Client: The target is the enhanced serine sensitivity protein SseB C-terminal domain-containing protein, from bacteria: MHVGLCPPSVPTDALVPALQALFTREPAVRAAYLVEMHRGAERSDVSLMLTLAVTKGSEERLVQLTSLELNSLSPPPAMAVSMTCVSPDAPPPEYCHHGIQFYGT
The starting binder is a nanobody, numbered straight along its chain: QVQLVESGGGLVQSGDSLRLSCTASGRSVSGMLLGWYRQAPGKRRELVADISSNGATNYADSVKGRFTISRDNTKDTVYLQMNSLKPEDTAVYYCNAFDLDDIEDYWGKGTQVTVSS

In silico complex, binder last:
């Protein structure tokens, strides 16, 4: 099993500013990360994992808002974007260190 | 270890619906990202849809509005409801479970979906 982790290899110049603008209006979002994932050695499944550190109880709402923002991008993101939420009160998951933090501290 | 078994594939006509199921065994997948991928002959495997443990869904543009992913954590099962099927949806559909804690990727053997015109 092979999972490669790296910073985004595709342009994020539409994606990142749009999400930063959204999250500035959403205090529940404390941080956001992007990691590019490469799965399968023989069949390269490449995707972005968007990880949101959000306050407890805000997960479903922020997922919906963020999904709407992603779906409104033109052109669409060059790579599939999967999303998950984590607690802002714990260190970011280990996989986040291999990408970029584009929101929060 | 997680083992994934798909079911529900088959031969259908254009415009038909199918429901795929994938059941996990070995250990619980309730905290994992679950998804469906597909591979048509001569093409790369592509994401169809995934769903996080928080309920976040993501769909390929080609299936938005037609396919719906859902999960039942009490059964360690992920579903793909495929409506308004087209010949272009013909592929082997693979179930995937991705453990973000361990960075572990689990794949099913796949189920064939064939849509005739």

Consultant: The structures and the verdicts on binding are all computed estimates of interface quality, and no experiment stands behind them.

Client: Binder A56 sits in CDR2 and packs on target V63 and M83. Is binding to the target worse or better with A56→L?

Consultant: Worse, by prediction, so the parent sequence stays as it is. L56 makes only marginal contact with target V63. Nearby, binder S52 and L100 lose their packing on target T84, and N54 loses its packing on C85, while D105 picks up V3. The larger side chain probably fits this spot less well than alanine.

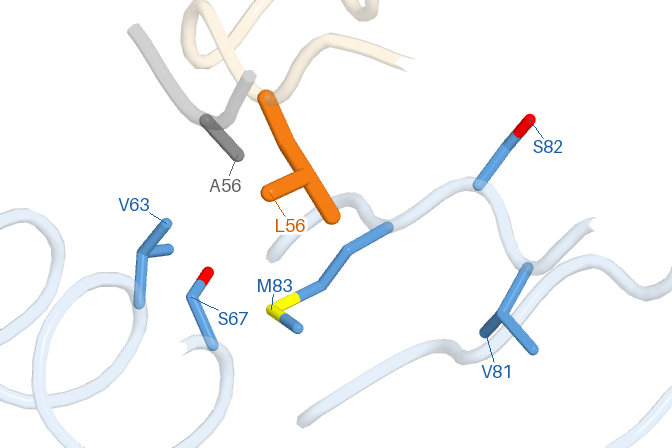
Close-up of A56→L, with the old side chain in gray, the new one in orange and target residues V63, S67, V81, S82 and M83 in blue. These views use one predicted model apiece and draw its polar contacts as dashes; the text goes by what most predictions agree on, which may be fewer bonds.

Client: D50, also in CDR2, hydrogen-bonds to target S82. Would you expect D50→Y to destabilise the binder–target complex?

Consultant: Yes, the complex is predicted to be strongly destabilised, and the substitution is dropped. The model no longer places this mutant on the target with any confidence, so there are no new contacts to read. Tyrosine is bulky and uncharged, and losing the small acidic side chain is the likely problem.

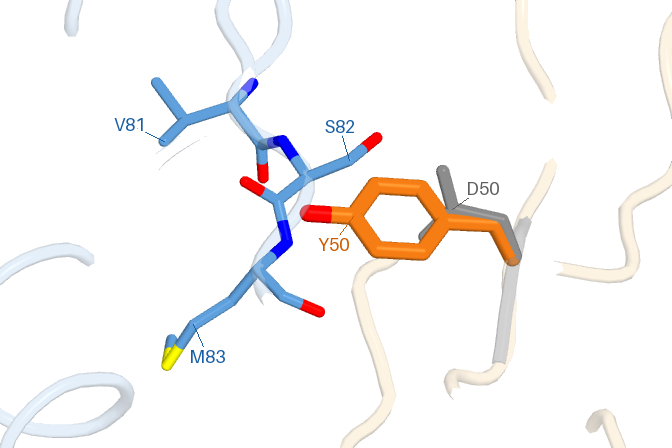
Close-up of D50→Y, laid onto the pose of the earlier design, with target residues V81, S82 and M83.

Client: N54, in CDR2, hydrogen-bonds to target T84 and to the backbone of C85, and packs on C85. Hey, N54→F: good idea or bad idea for binding?

Consultant: Neither, really. Predicted binding holds about steady, and the parent sequence keeps N54. F54 gives up both hydrogen bonds but packs on target E59 and C85. The aromatic packing may roughly make up for the lost polar contacts.

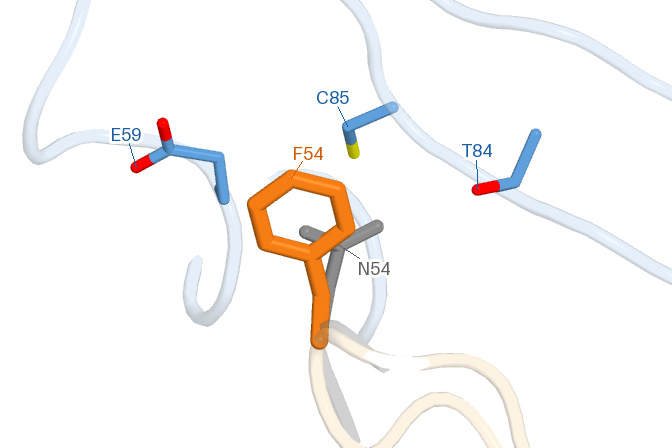
Close-up of N54→F, with target residues E59, T84 and C85.

Client: In CDR3, I103 packs on target V3 and Y95. What's I103→M likely to do to binding?

Consultant: Likely enhance it, and by a large margin in the predictions, so M103 joins the parent sequence. M103 keeps V3 and Y95 and adds target M37. Binder L100 also reaches M37, and N58 now packs on V81. Both side chains are nonpolar, and these modest additions don't fully explain so large a gain.

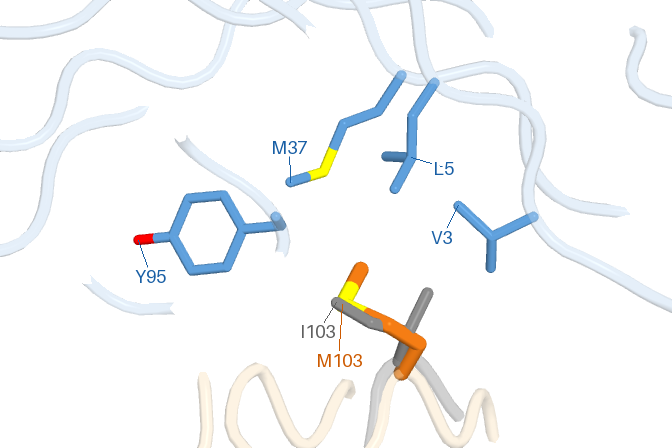
Close-up of I103→M, with target residues V3, L5, M37 and Y95.

Client: With M103 in place, CDR2 residue N58 hydrogen-bonds to the backbone of target V81 and packs on it. Is binding to the target worse or better with N58→Y?

Consultant: Better, by prediction, and Y58 is carried forward. It loses the hydrogen bond but packs on both A80 and V81 of the target. A broad aromatic side chain probably suits this nonpolar patch better than a small polar one.

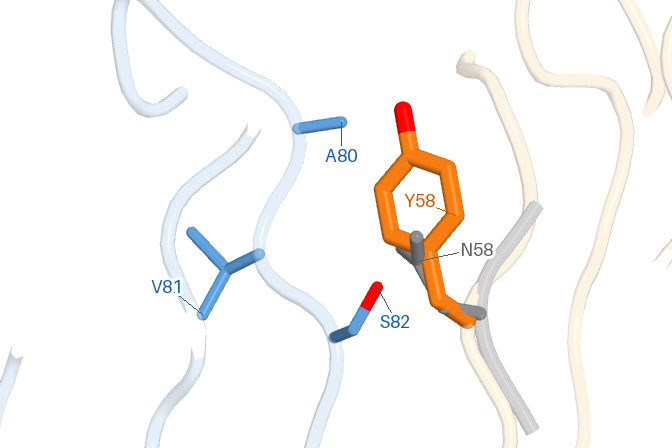
Close-up of N58→Y, with target residues A80, V81 and S82.

Client: Back to N54, now beside Y58. It still hydrogen-bonds to target T84 and the C85 backbone and packs on C85. Would you expect N54→F to destabilise the binder–target complex here?

Consultant: No, predicted stability stays about the same, and N54 remains. As before, F54 swaps the hydrogen bonds for packing on target E59 and C85. Binder S52 also loses its packing on T84. The same trade of polar contacts for aromatic packing seems to come out even again.

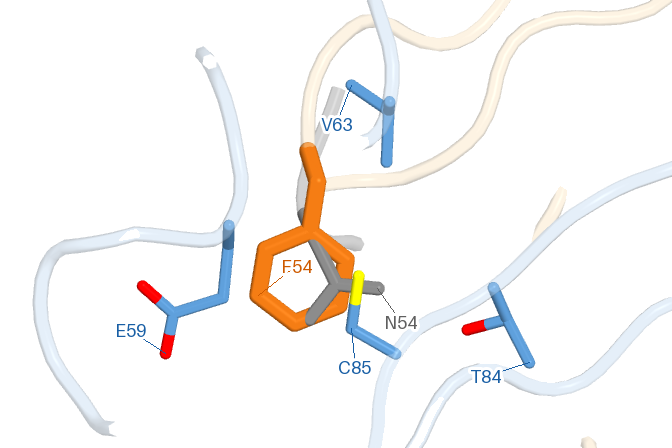
Close-up of N54→F on the parent sequence carrying Y58, with target residues E59, V63, T84 and C85.

Client: Y58 packs on target A80 and V81. Hey, Y58→L: good idea or bad idea for binding?

Consultant: Bad idea; binding is predicted to drop, and Y58 stays. L58 still packs on A80 and V81 and even adds S82, so the number of neighbours isn't the issue. The likelier loss is the aromatic ring, which leucine can't replace.

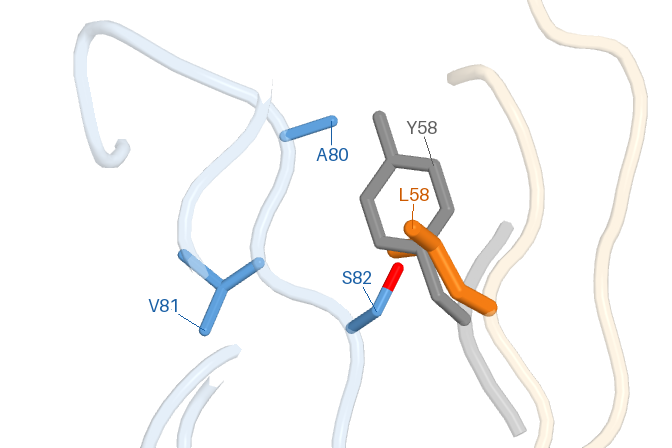
Close-up of Y58→L, with target residues A80, V81 and S82.

Client: D50 still hydrogen-bonds to target S82. What's D50→G likely to do to binding?

Consultant: Likely diminish it, and severely, in the predictions; D50 is kept. Once more the model finds no dependable placement on the target. Glycine has no side chain, so it offers neither the negative charge nor the hydrogen bond.

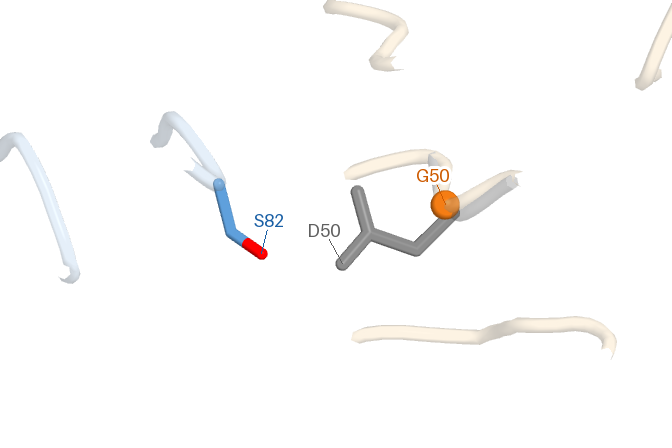
Close-up of D50→G, laid onto the pose of the earlier design, with target residue S82.

Client: Now a double mutant. N54 has its bonds to target T84 and the C85 backbone and its packing on C85; Y58 packs on A80 and V81. Is binding to the target worse or better with N54→Q/Y58→F?

Consultant: Neither; it is predicted to be about unchanged, so the parent sequence stands. Q54 keeps all of N54's contacts and adds packing on target E59. F58 packs on the same two residues as Y58, though binder S52 loses T84. Both changes are conservative: an amide for an amide, and a ring for a ring.

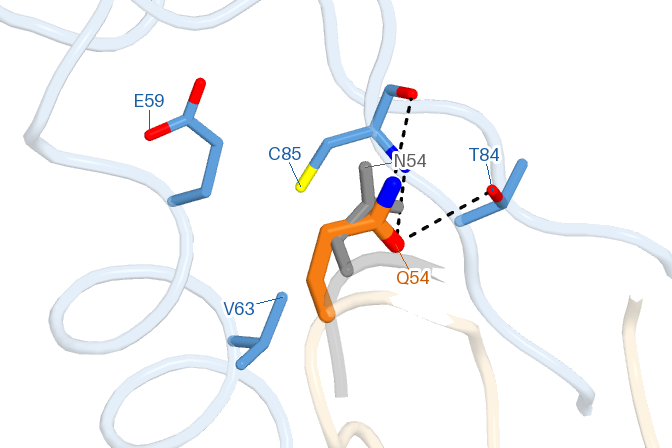
Close-up of the N54→Q site in the double mutant, with target residues E59, V63, T84 and C85.

Client: And N54→Q alone, from the same N54 contacts with target T84 and C85? Would you expect it to destabilise the binder–target complex?

Consultant: No, complex stability is predicted to stay about the same, and N54 remains. Q54 again keeps the hydrogen bonds and the C85 packing, and touches E59 as well. The extra reach of glutamine seems to bring little, perhaps because the chemistry is otherwise the same.

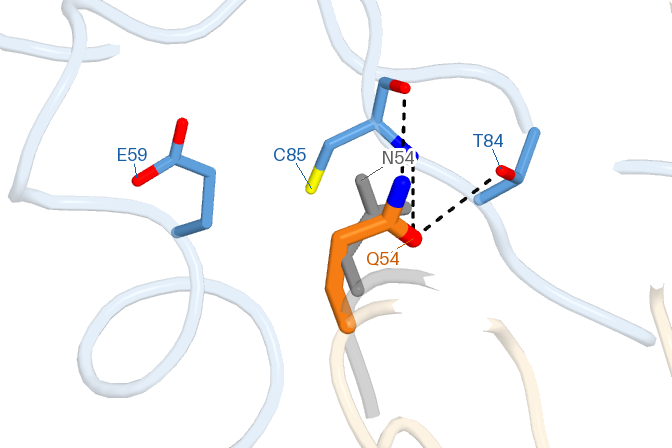
Close-up of N54→Q, with target residues E59, T84 and C85.

Client: Another pair. M32, in CDR1, has no steady contact with the target, while F98, in CDR3, packs on target V3, M37 and R39. Hey, M32→W/F98→L: good idea or bad idea for binding?

Consultant: Good idea as a pair; affinity is predicted to rise, and both substitutions join the parent sequence. W32 still has no steady target contact, and L98 packs only on M37. Elsewhere, the M103 backbone now hydrogen-bonds to target H2 and to the V3 backbone, and E104 bonds to the M1 backbone. Against that, D105 loses its salt bridge with R39 and its bond to the G40 backbone, and L100 loses M37. The new hydrogen bonds may outweigh those losses, but nothing here separates the two substitutions.

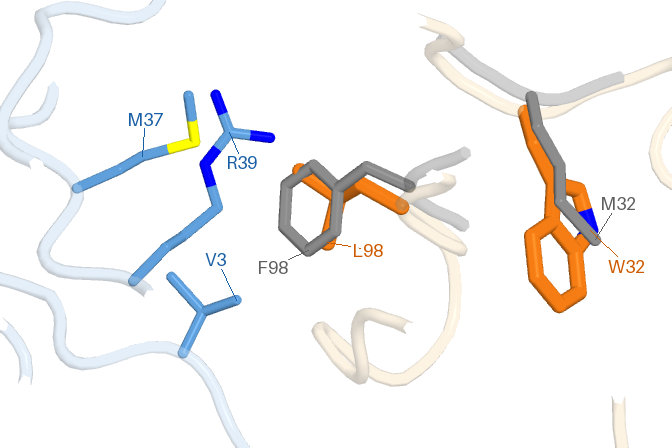
Close-up of M32→W/F98→L, with target residues V3, M37 and R39.

Client: In this parent sequence, CDR3 residue E104 hydrogen-bonds to the backbones of target M1 and H2 and to the H2 side chain, and packs on H2. What's E104→H likely to do to binding?

Consultant: Likely nothing much, by prediction, and E104 stays. H104 packs on target M1 and H2 without those hydrogen bonds, and the M103 backbone loses its bond to H2. The added packing on M1 may offset some of the loss.

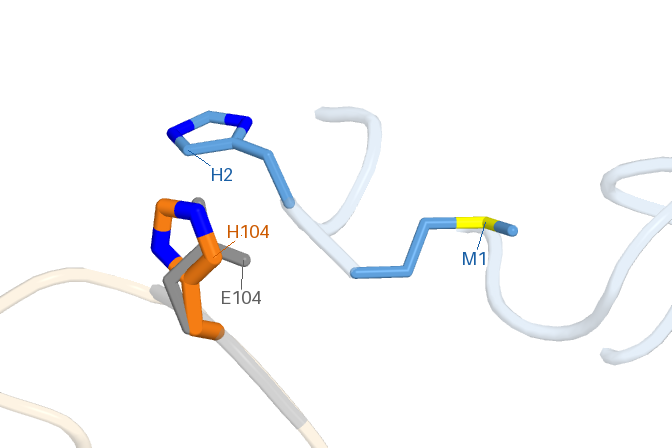
Close-up of E104→H, with target residues M1 and H2.

Client: The same E104, with the same contacts to target M1 and H2. Is binding to the target worse or better with E104→F?

Consultant: Neither; the predictions put it level with the parent sequence, which is kept. F104 also packs on M1 and H2, loses E104's hydrogen bonds, and costs the M103 backbone its bond to H2. Packing by a ring again appears able to stand in for the polar contacts.

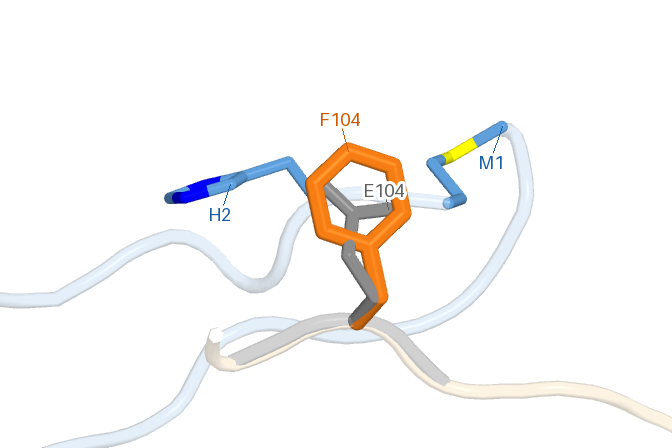
Close-up of E104→F, with target residues M1 and H2.

Client: Two CDR2 positions together: N54, bonded to target T84 and the C85 backbone and packed on C85, and A56, packed on V63 and M83. Would you expect N54→Y/A56→Y to destabilise the binder–target complex?

Consultant: Yes, the complex is predicted to be destabilised, and neither substitution is kept. Y54 packs on E59 and C85 without the hydrogen bonds. Y56 touches V63, S67, V81, S82 and M83 and bonds to the V81 backbone, and binder L33 gains S82. But S52 loses T84, Y58 loses V81, and K64 loses its bond to N71. Crowding from the added bulk may disturb these neighbours, though the pair doesn't show which tyrosine is responsible.

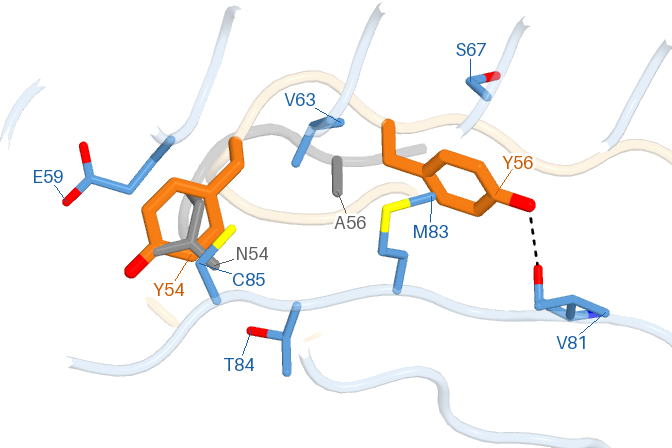
Close-up of N54→Y/A56→Y, with target residues E59, V63, S67, V81, M83, T84 and C85.

Client: D50 again, with its hydrogen bond to target S82. Hey, D50→N: good idea or bad idea for binding?

Consultant: Bad idea; binding is predicted to drop, and D50 stays. N50 keeps the hydrogen bond to S82, and the binder D102 backbone gains one to H2. Y58 loses its packing on V81, and W107 loses D45. Since asparagine is close in size but uncharged, the negative charge itself probably matters.

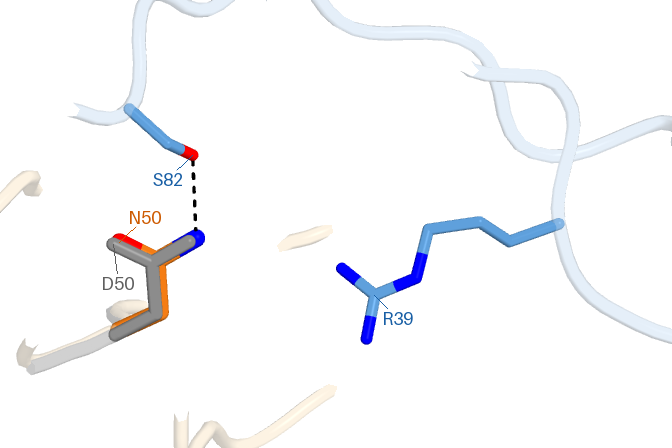
Close-up of D50→N, with target residues R39 and S82.

Client: M103 packs on target V3, L5, M37 and Y95, and its backbone hydrogen-bonds to H2 and to the V3 backbone. What's M103→V likely to do to binding?

Consultant: Likely nothing much, by prediction, so M103 stays. V103 keeps the V3 backbone bond and the packing on V3 and L5, but loses H2, M37 and Y95. E104 loses its hydrogen bonds to M1 and H2, while W107 gains packing on R39. The contacts alone would suggest a drop, so they don't explain why binding holds.

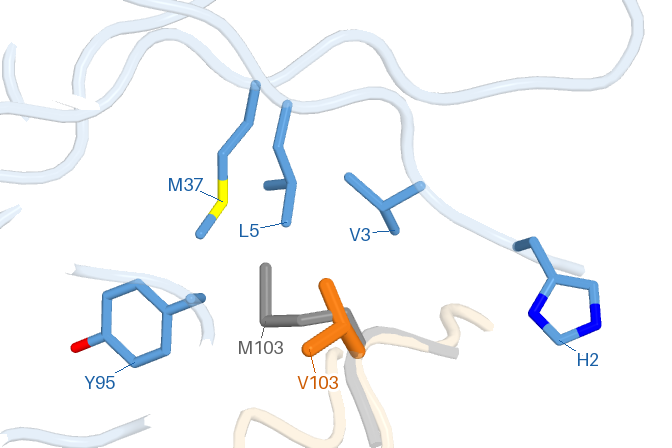
Close-up of M103→V, with target residues H2, V3, L5, M37 and Y95.

Client: So which sequence comes out on top?

Consultant: The parent sequence carrying M32→W, N58→Y, F98→L and I103→M. It is predicted to bind far better than the starting nanobody, with a confidently modelled interface: QVQLVESGGGLVQSGDSLRLSCTASGRSVSGWLLGWYRQAPGKRRELVADISSNGATYYADSVKGRFTISRDNTKDTVYLQMNSLKPEDTAVYYCNALDLDDMEDYWGKGTQVTVSS

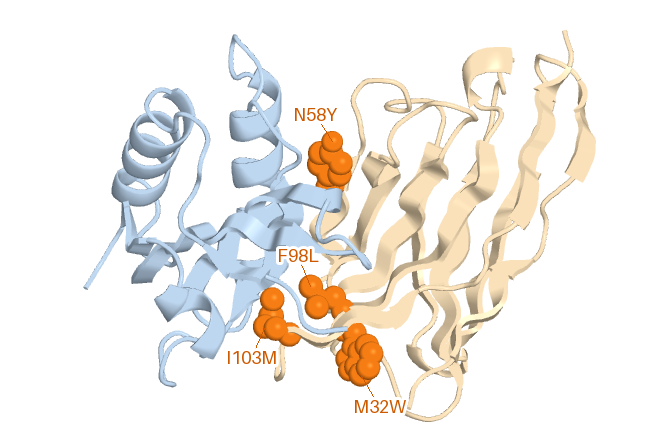
The whole final complex, with the target in pale blue, the binder in pale orange and the side chains that differ from the start as orange spheres.

Client: What does this target want from a binder, then?

Consultant: The predictions favor a CDR2 that lies against target residues V81 to C85 and a CDR3 that meets M1 to V3, M37 and Y95. Position 50 wants aspartate: tyrosine, glycine and even asparagine are all predicted to weaken binding. Position 58 wants an aromatic ring over A80 and V81; tyrosine is favored over asparagine and leucine, and phenylalanine looks equivalent, though it is tried only alongside N54→Q. Position 56 is best left as alanine, since leucine is predicted to hurt and tyrosine does no better in a pair.

In CDR3, position 103 wants a nonpolar side chain. Methionine is strongly favored over isoleucine in the starting sequence, yet valine matches methionine later on, so the exact shape matters less clearly. Leucine at 98 is favored only together with tryptophan at 32, and the credit can't be divided. Positions 54 and 104 tolerate both polar and aromatic side chains, so they offer little to gain from the changes tried. The framework salt bridge from binder R45 to target D45 is present at the start and the end, but it is never tested. Above all, avoid removing the charge at 50, adding bulk at 56, or trading the ring at 58 for leucine.